User: This site poses a mixed chemical problem. A target helix shows acidic and basic side chains around a few greasy ones, and beside it lie a strand edge and a small glycine-alanine turn. A binder has to satisfy charge, bury hydrophobic surface and pair with backbone all at once. The target is a nuclear transport factor 2 family protein from Pseudomonadota, and the binder is a nanobody. Both are numbered sequentially along the chains shown.

Target: MDVTLDSIERETEAILAVERRRQHALIAVDLGALDALFAEDLVHVHSTGRVHDKTALLRHIERKRGFIAIERGALTIRIEGAFAVMTGPMRSLMREADGSTAWMPSFVTQVLRRDAHGWRFISFQLTVDREA

Starting nanobody: QVQLQESGGGLVQPGGSLRLSCAASGSRISLLNMGWYRQAPGKQREQVATIYVFGSTNYADSVKGRFTISRDNAKNTVYLQMNSLKPEDTAVYYCNADLKLKNYGIYESWGQGTQVTVSS

Predicted starting complex, target first:
């Protein structure tokens, strides 16, 4: 058993760094960075129930170019072995078709897996917070 | 275990300003949600301002536009700039740090508090 306070903090720091890079890459439409952050077996579930694999999601991001800013509130992280579950609020400033911008509040569940190269996203599910 | 030390409280007249500081040790504040809470006599402790890990902020309605939370990761310190102070702001102000780790057991640390008194 090699779980210590210091190792948990290091893994938490690594997970938060990967999430920070995801946010920056979405805003910049940096597909290379997103490709490195998403596992090959990624499952992305949109609020509508539409499901994308990694390839379909990257194409979707490239076409929509929708993110202006992303804000996260308090995150809860559970690390178990090579897996982590991260949940918490996400507010996204989105580019609308009419040229205006709007904040879209949501709550997100993300699952990550650690391998030799670090943490990568394997699952993402967002529910829009219609009562915000 | 993170330890928090508040400073900067005192007596100030209505309309005045104070800047509270919270110096942290034992962990980097860049990993933590940091916040200020206050407790007035006879009242429950209430959230005043929070700054989350990625930099977004949240404020109590009663202080929006008057108070600003900020942090300096290099100094491992969080600040609360309090402007346009009112007698209703009189309270003990507490610094708070948290990281919600479900399987780890350590969620929160609190400072000892610093008194702010707004009086003529």
């Amino acid at each position: 058993m090699d779980v210590t306070l210091d190792s948990i903090e290091r893994e938490t720091e690594a997970i938060l760094a990967v999430e920070r890079r995801r946010q920056h890459a979405l805003i910049a439409v940096d597909l290379g960075a997103l490709d490195a952050l998403f596992a090959e077996d990624l499952v992305h579930v949109h609020s509508t129930g539409r499901v994308h694999d990694k390839t379909a999601l990257l194409r979707h991001i490239e076409r929509k170019r929708g993110f202006i800013a992303i804000e996260r509130g308090a995150l809860t992280i559970r690390i178990e072995g090579a897996f982590a579950v991260m949940t918490g609020p996400m507010r996204s400033l989105m580019r609308e078709a009419d040229g205006s911008t709007a904040w879209m509040p949501s709550f997100v569940t993300q699952v990550l897996r650690r391998d030799a190269h670090g943490w990568r996203f394997i699952s993402f599910q967002l529910t829009v917070d219609r009562e915000a | 275990q993170v330890q928090l030390q508040e400073s900067g409280g005192g007596l100030v007249q209505p309309g005045g300003s104070l800047r509270l500081s919270c110096a942290a040790s034992g962990s980097r504040i860049s990993l933590l949600n940091m916040g200020w809470y206050r407790q007035a006599p006879g009242k429950q402790r209430e959230q005043v301002a929070t700054i989350y890990v990625f930099g977004s902020t949240n404020y109590a309605d009663s202080v929006k536009g008057r108070f600003t939370i900020s942090r300096d990761n290099a100094k491992n310190t969080v600040y609360l700039q309090m402007n346009s102070l009112k007698p209703e702001d009189t309270a003990v102000y507490y610094c708070n740090a948290d990281l919600k780790l479900k399987n780890y057991g350590i969620y929160e640390s609190w400072g000892q508090g610093t008194q702010v008194t707004v009086s003529s």

What holds the starting complex together?

Reply: The structures here are computed models, and every change in binding is a prediction, not a measurement. In the model, the binder's Arg28 forms a salt bridge with the target's Glu13. Binder Phe54 lies against target Leu16, Glu19, Arg20, Arg72 and Leu75, and binder Tyr52 covers Gly73 and Ala74. The third loop, residues 99 to 104, runs along the target strand and pairs with the backbone of Ile77.

User: The first round combines R28L, S56R and I106G. Would they strengthen how the binder grips the target?

Reply: Arg28 holds the salt bridge to Glu13, Ser56 touches Glu71 and hydrogen bonds to the backbone of Arg72, and Ile106 has no lasting contact. The prediction is no: the grip weakens, and the parent sequence stays as it was. Leu28 and Gly106 make no steady contact, while Arg56 sits near the target's Arg91. Lost charge pairing at 28 may contribute, but the three substitutions aren't separated.

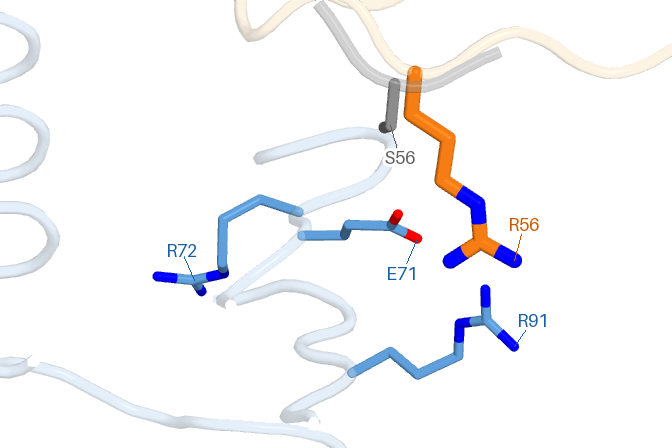
S56R on the binder, with target residues Glu71, Arg72 and Arg91; the old side chain is gray, the new one orange and the target blue. In every panel, a dashed line is a polar contact in that particular model; some don't hold up in repeat predictions, and the text doesn't count them.

User: Next come I29F, Y52D and Y104R together. Better or worse than the parent sequence?

Reply: Ile29 has no steady contact, Tyr52 covers Gly73 and Ala74, and Tyr104 rests on the target's Ile8. Predicted binding is far worse, so nothing carries forward. The model gives no trustworthy placement for this variant, so its new contacts can't be read. One plausible factor is the swap of a broad aromatic ring for a small charged group at 52.

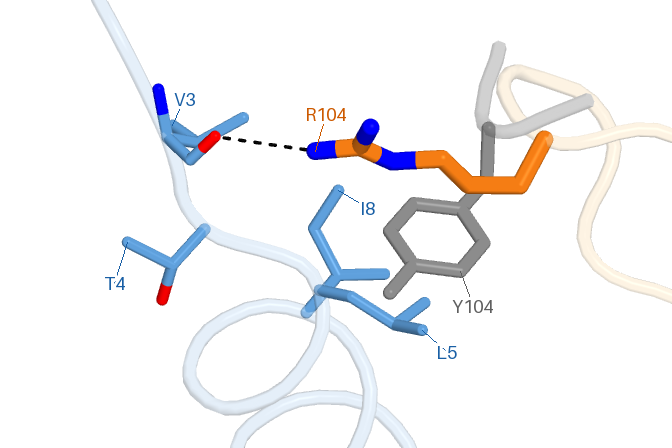
Y104R on the binder, with target residues Val3, Thr4, Leu5 and Ile8.

User: What about N33I, Y52G and S56A? Do they disrupt the binder's association with the target?

Reply: Asn33 only grazes Ala74, Tyr52 covers the Gly73-Ala74 turn, and Ser56 touches Glu71 and bonds to the backbone of Arg72. Yes, the association is predicted to be severely disrupted, and the parent sequence is kept. Again the modelled pose is too uncertain to interpret. Gly52 and Ala56 remove side chains that were in use, which probably hurts, though their shares are unknown.

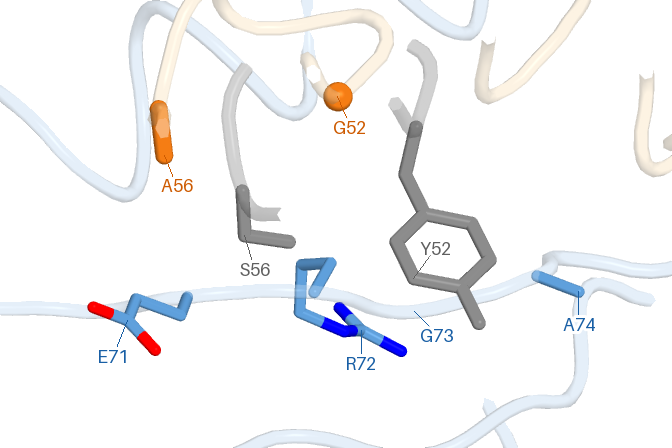
S56A and Y52G on the binder, with target residues Glu71, Arg72, Gly73 and Ala74.

User: F54S is a single substitution. What is its expected effect on binding?

Reply: Phe54 spans the target's Leu16, Glu19, Arg20, Arg72 and Leu75. F54S is expected to diminish binding greatly, and it is dropped. No reliable contacts can be assigned to Ser54. Since nothing else changed, the loss belongs to this position, and the likely reason is that serine is too small and polar to replace phenylalanine's hydrophobic surface.

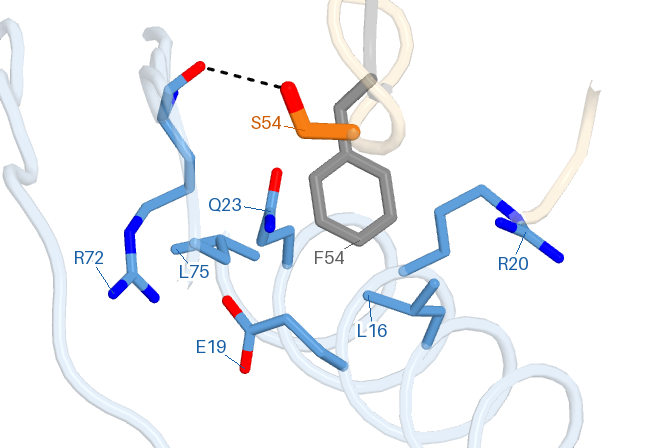
F54S on the binder, with target residues Leu16, Glu19, Arg20, Gln23, Arg72 and Leu75.

User: Now F54Y with K100P and Y104R. Does that give the target a stronger partner than the parent sequence?

Reply: Phe54 has the contacts just described, Lys100 touches Thr76 and pairs backbone to backbone with Ile77, and Tyr104 meets Ile8. The variant is predicted to be an equivalent partner, so the parent sequence stays. Tyr54 keeps every phenylalanine contact and adds a hydrogen bond to the backbone of Leu16. Pro100 keeps the pairing with Ile77, and Arg104 still reaches Ile8. That preserved contact set probably explains the level result.

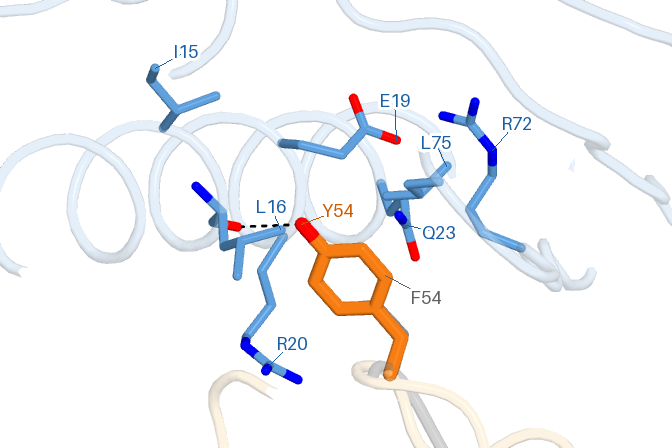
F54Y on the binder, with target residues Ile15, Leu16, Glu19, Arg20, Gln23, Arg72 and Leu75.

User: L31I alone barely changes the chemistry. Would it strengthen the grip?

Reply: Leu31 touches only Glu13 on the target. Yes, the model predicts stronger binding, and L31I joins the parent sequence. Ile31 now reaches Glu9, Glu13 and Leu16. Both side chains are hydrophobic and equal in size, so the branched shape of isoleucine probably fits this stretch of helix better. Elsewhere, binder Leu101 gains Ile8 and Leu99 loses Thr12.

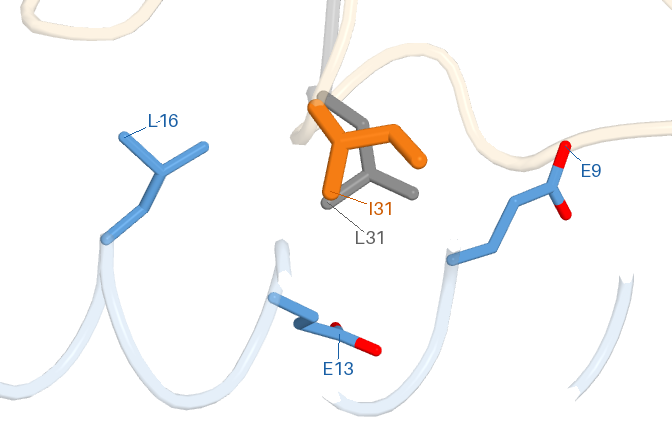
L31I on the binder, with target residues Glu9, Glu13 and Leu16.

User: From that parent, take S30N, I31N and Y104W. Better or worse?

Reply: Ser30 grazes Glu13, Ile31 lies on Glu9, Glu13 and Leu16, and Tyr104 touches Ile8. Predicted binding is worse, and the three are set aside. Asn31 keeps only Leu16, Asn30 grazes Arg20, and Trp104 touches Thr4 and Ile8. The salt bridge from Arg28 to Glu13 also disappears. Polar asparagine is probably a poorer neighbor for Leu16 than isoleucine, but the round doesn't isolate it.

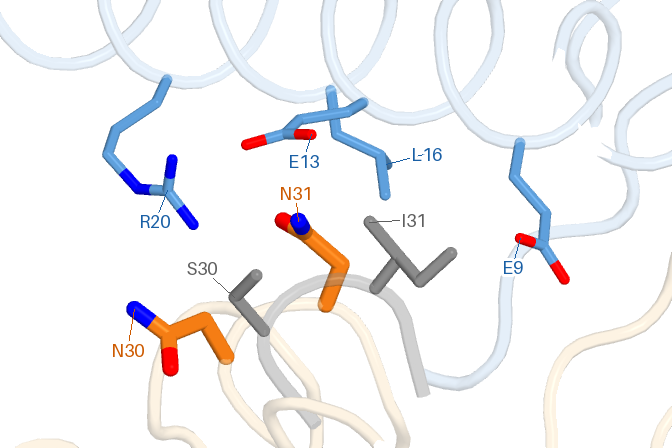
I31N and S30N on the binder, with target residues Glu9, Glu13, Leu16 and Arg20.

User: Does the set F54W, N103Y and Y107L disrupt association?

Reply: Phe54 sits on its Leu16-to-Leu75 patch. Asn103 touches Arg78 and hydrogen bonds to Glu80 and to the backbone of Ile79, and Tyr107 touches Leu5. Yes, a large disruption is predicted, and the parent sequence stands. The variant's pose can't be relied on. Losing asparagine's hydrogen bonds may matter, but so may either of the other changes.

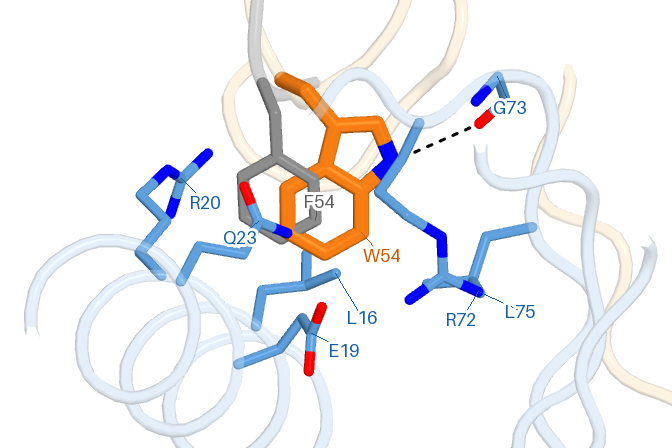
F54W on the binder, with target residues Leu16, Glu19, Arg20, Gln23, Arg72, Gly73 and Leu75.

User: I31L returns position 31 to leucine, alongside K100Q and Y104G. What is the expected effect?

Reply: Ile31 contacts Glu9, Glu13 and Leu16, Lys100 touches Thr76 and pairs with Ile77, and Tyr104 rests on Ile8. The set is expected to diminish binding, so isoleucine stays at 31. Leu31 loses Leu16, Gln100 keeps both lysine contacts, and Gly104 touches nothing steadily. The drop agrees with the earlier L31I result, though Y104G could also contribute.

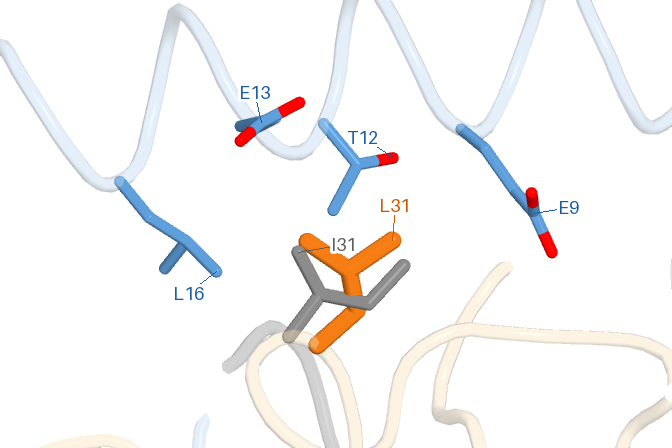
I31L on the binder, with target residues Glu9, Thr12, Glu13 and Leu16.

User: Y52K stands alone. Is it a stronger partner for the target?

Reply: Tyr52 covers the target's Gly73 and Ala74. No, a much weaker partner is predicted, and tyrosine is retained. The model can't place the variant dependably, but this round does isolate the position. Lysine's flexible, charged chain probably can't replace a flat aromatic ring over such a small turn.

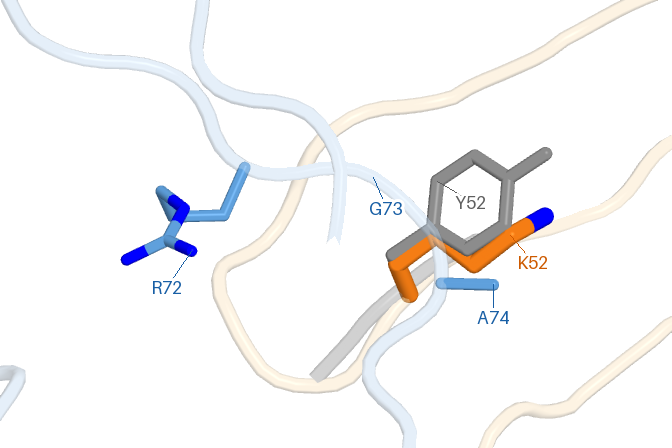
Y52K on the binder, with target residues Arg72, Gly73 and Ala74.

User: Would F54V, Y104M and Y107W together strengthen the grip?

Reply: Phe54 covers its usual patch, Tyr104 touches Ile8 and Tyr107 touches Leu5. No, the grip is predicted to weaken, and the parent sequence remains. Val54 still meets all five of phenylalanine's partners, and Met104 reaches Leu5, Ile8 and Glu9, but Trp107 has no steady contact. Asn103 also loses its bond to Glu80, while Ser30 gains one to Glu13. These mixed contacts don't clearly explain the drop.

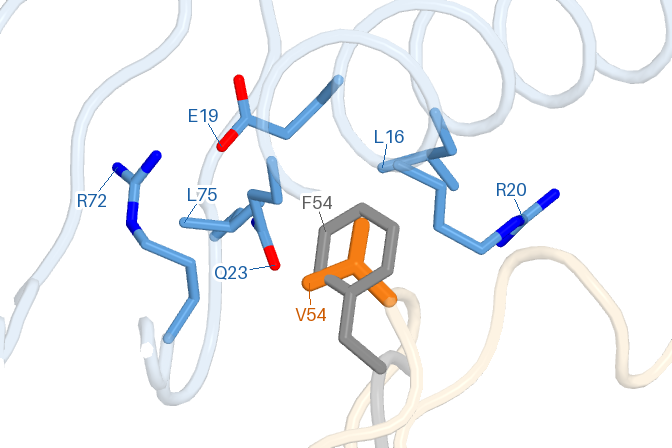
F54V on the binder, with target residues Leu16, Glu19, Arg20, Gln23, Arg72 and Leu75.

User: Consider S27D, Y52H and Y104R. Better or worse than the parent?

Reply: Ser27 hydrogen bonds to Glu9, Tyr52 covers Gly73 and Ala74, and Tyr104 touches Ile8. Predicted binding is far worse, and none is kept. No dependable new contacts emerge. Asp27 would bring negative charge towards the acidic Glu9, a plausible penalty, but the effect can't be divided among the three.

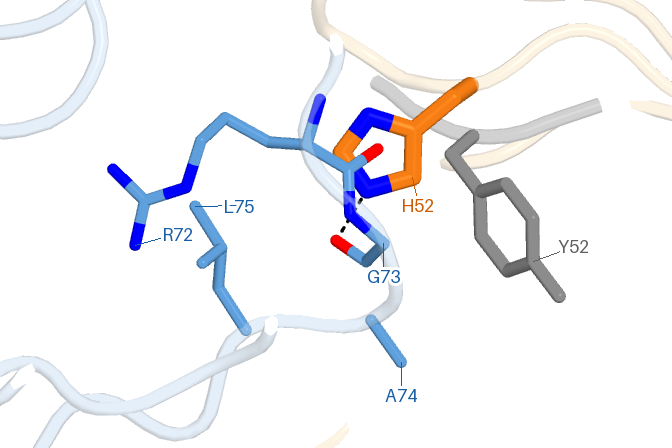
Y52H on the binder, with target residues Arg72, Gly73, Ala74 and Leu75.

User: S30F, L101D and K102H change two loops. Do they disrupt association?

Reply: Ser30 grazes Glu13, Leu101 packs between Ile8 and Ile77, and Lys102 touches Arg78 while pairing with the backbone of Ile77. Yes, severe disruption is predicted, and the parent sequence is unchanged. The resulting pose is unclear. Putting charged aspartate where leucine met two isoleucines is a likely contributor, not a proven sole cause.

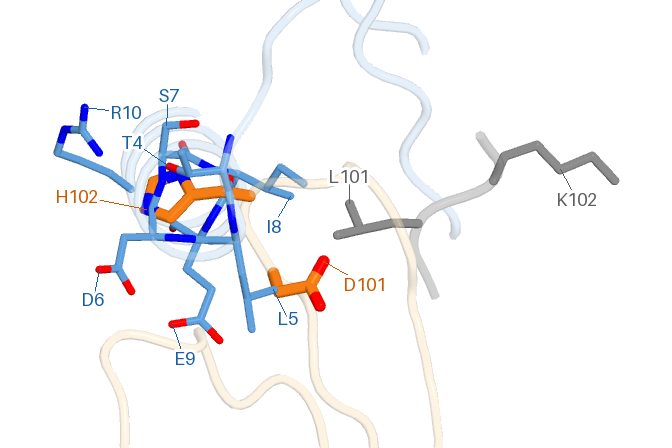
K102H and L101D laid onto the earlier design's pose, with target residues Thr4 to Arg10.

User: And S30K, F54W and K100A: what is the expected effect?

Reply: Ser30 grazes Glu13, Phe54 fills the patch between helix and strand, and Lys100 touches Thr76 and pairs with Ile77. Binding is expected to diminish greatly, so all three are dropped. The model settles on no clear arrangement. Tryptophan's extra bulk at 54 may be hard to fit, but the contacts can't confirm that.

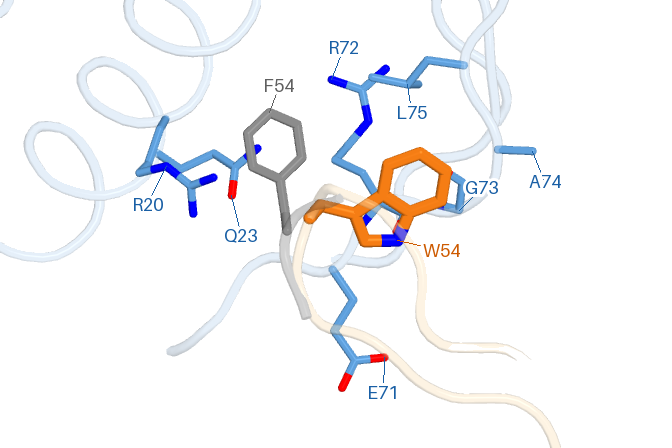
F54W laid onto the earlier design's pose, with target residues Arg20, Gln23, Glu71, Arg72, Gly73, Ala74 and Leu75.

User: F54W appears again, now with L99H and N103R. Is this a stronger partner?

Reply: Phe54 has its full patch, Leu99 grazes Thr12, and Asn103 touches Arg78 and bonds to Glu80 and the backbone of Ile79. No, a far weaker partner is predicted, and the parent sequence holds. The new contacts are unresolved. Arg103 would put positive charge near the target's Arg78, which may add repulsion.

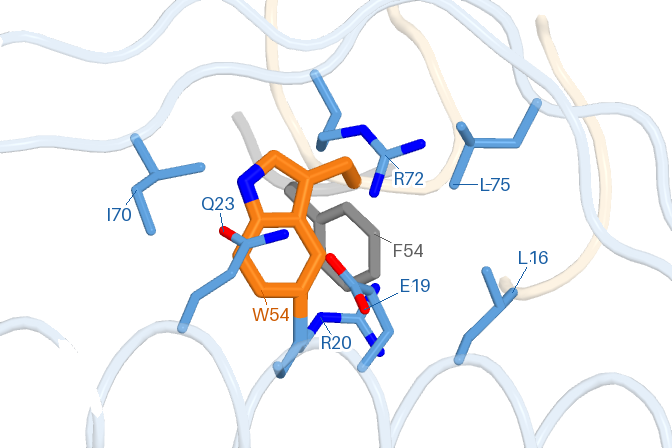
F54W on the binder, with target residues Leu16, Glu19, Arg20, Gln23, Ile70, Arg72 and Leu75.

User: Would V53S, F54L and K100V strengthen the grip?

Reply: Val53 packs on Leu16 and its backbone bonds to Arg20, Phe54 covers the five-residue patch, and Lys100 touches Thr76 and pairs with Ile77. Yes, stronger binding is predicted, and all three join the parent sequence. Leu54 keeps all of phenylalanine's partners, Val100 keeps the backbone pairing, and Ser53 only grazes the target. Ser30 gains a hydrogen bond to Glu13. Leucine's retained hydrophobic contact suits the patch, but the gain can't be assigned to one substitution.

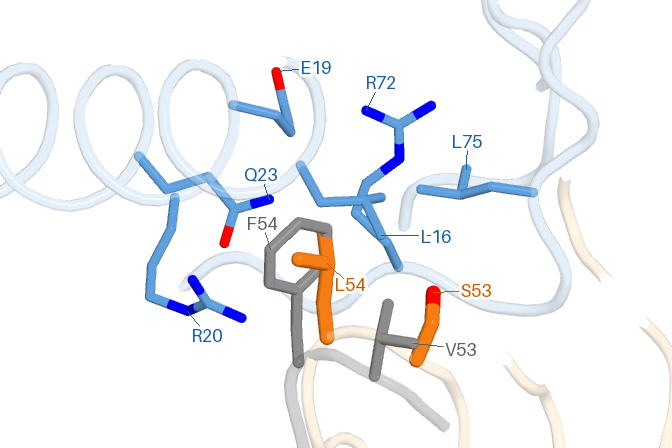
F54L and V53S on the binder, with target residues Leu16, Glu19, Arg20, Gln23, Arg72 and Leu75.

User: Then I29F, S53V and Y104E. Better or worse than this parent?

Reply: Ile29 has no steady contact, Ser53 grazes Leu16, Arg20 and Leu75, and Tyr104 touches Ile8. Predicted binding is better, and the three are carried forward. Val53 packs on Leu16 again, while Phe29 and Glu104 make no steady contact. Arg28 now also touches Glu9, with a backbone hydrogen bond. That closer hold on the acidic helix may help, but no single substitution can be credited.

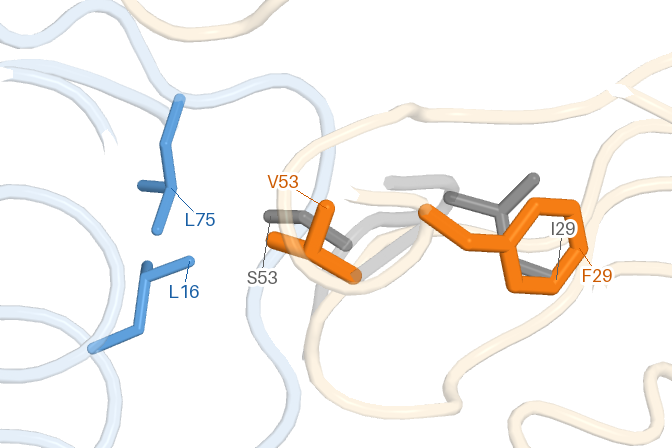
S53V and I29F on the binder, with target residues Leu16 and Leu75.

User: Which sequence is best overall, and how does it compare with the start?

Reply: The last parent sequence is the best, and its predicted binding is far better than the start's. It carries I29F, L31I, F54L, K100V and Y104E; position 53 is valine again, as at the start.

Best design: QVQLQESGGGLVQPGGSLRLSCAASGSRFSILNMGWYRQAPGKQREQVATIYVLGSTNYADSVKGRFTISRDNAKNTVYLQMNSLKPEDTAVYYCNADLVLKNEGIYESWGQGTQVTVSS

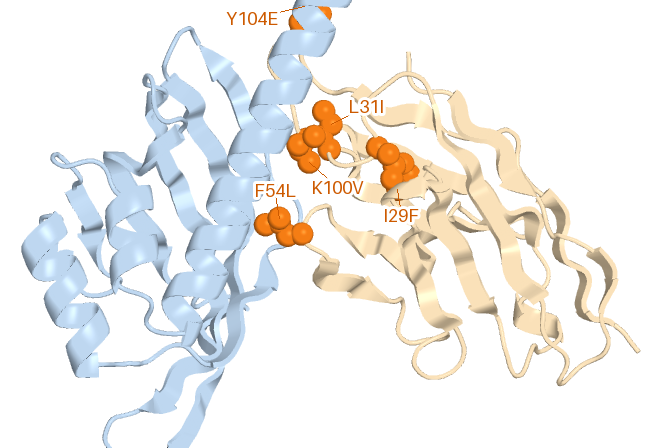
The whole complex, with the target pale blue, the binder pale orange and the side chains that differ from the start as orange spheres.

User: What does this target want from a binder?

Reply: The predictions favor a hydrophobic side chain at 54, lying between the target's Leu16 and Leu75. Serine alone fails badly there. Leucine sits in the best design, tyrosine in a neutral set and valine in a weaker one, while tryptophan appears only in sets that fare far worse, never alone.

They favor tyrosine at 52 over Gly73 and Ala74: lysine alone is very costly, and Asp, Gly and His all occur in far weaker sets. At 31, isoleucine suits Glu9, Glu13 and Leu16 better than leucine, and asparagine looks unpromising.

Arg28 answers the acidic Asp6 and Glu13, so keeping positive charge there is sensible, though its loss was tested only in company. The same doubt applies to keeping Ser56 for the backbone of Arg72, Leu101 for Ile8 and Ile79, and Asn103 for the backbone of Ile79. Position 100 mainly offers backbone pairing with Ile77, and valine is compatible with that.

Position 104 remains unsettled: glutamate is in the best design without touching the target steadily, and no substitution there was isolated. Above all, the predictions advise against small or polar residues at 54, replacing Tyr52, and adding charge where the binder meets greasy or like-charged target residues.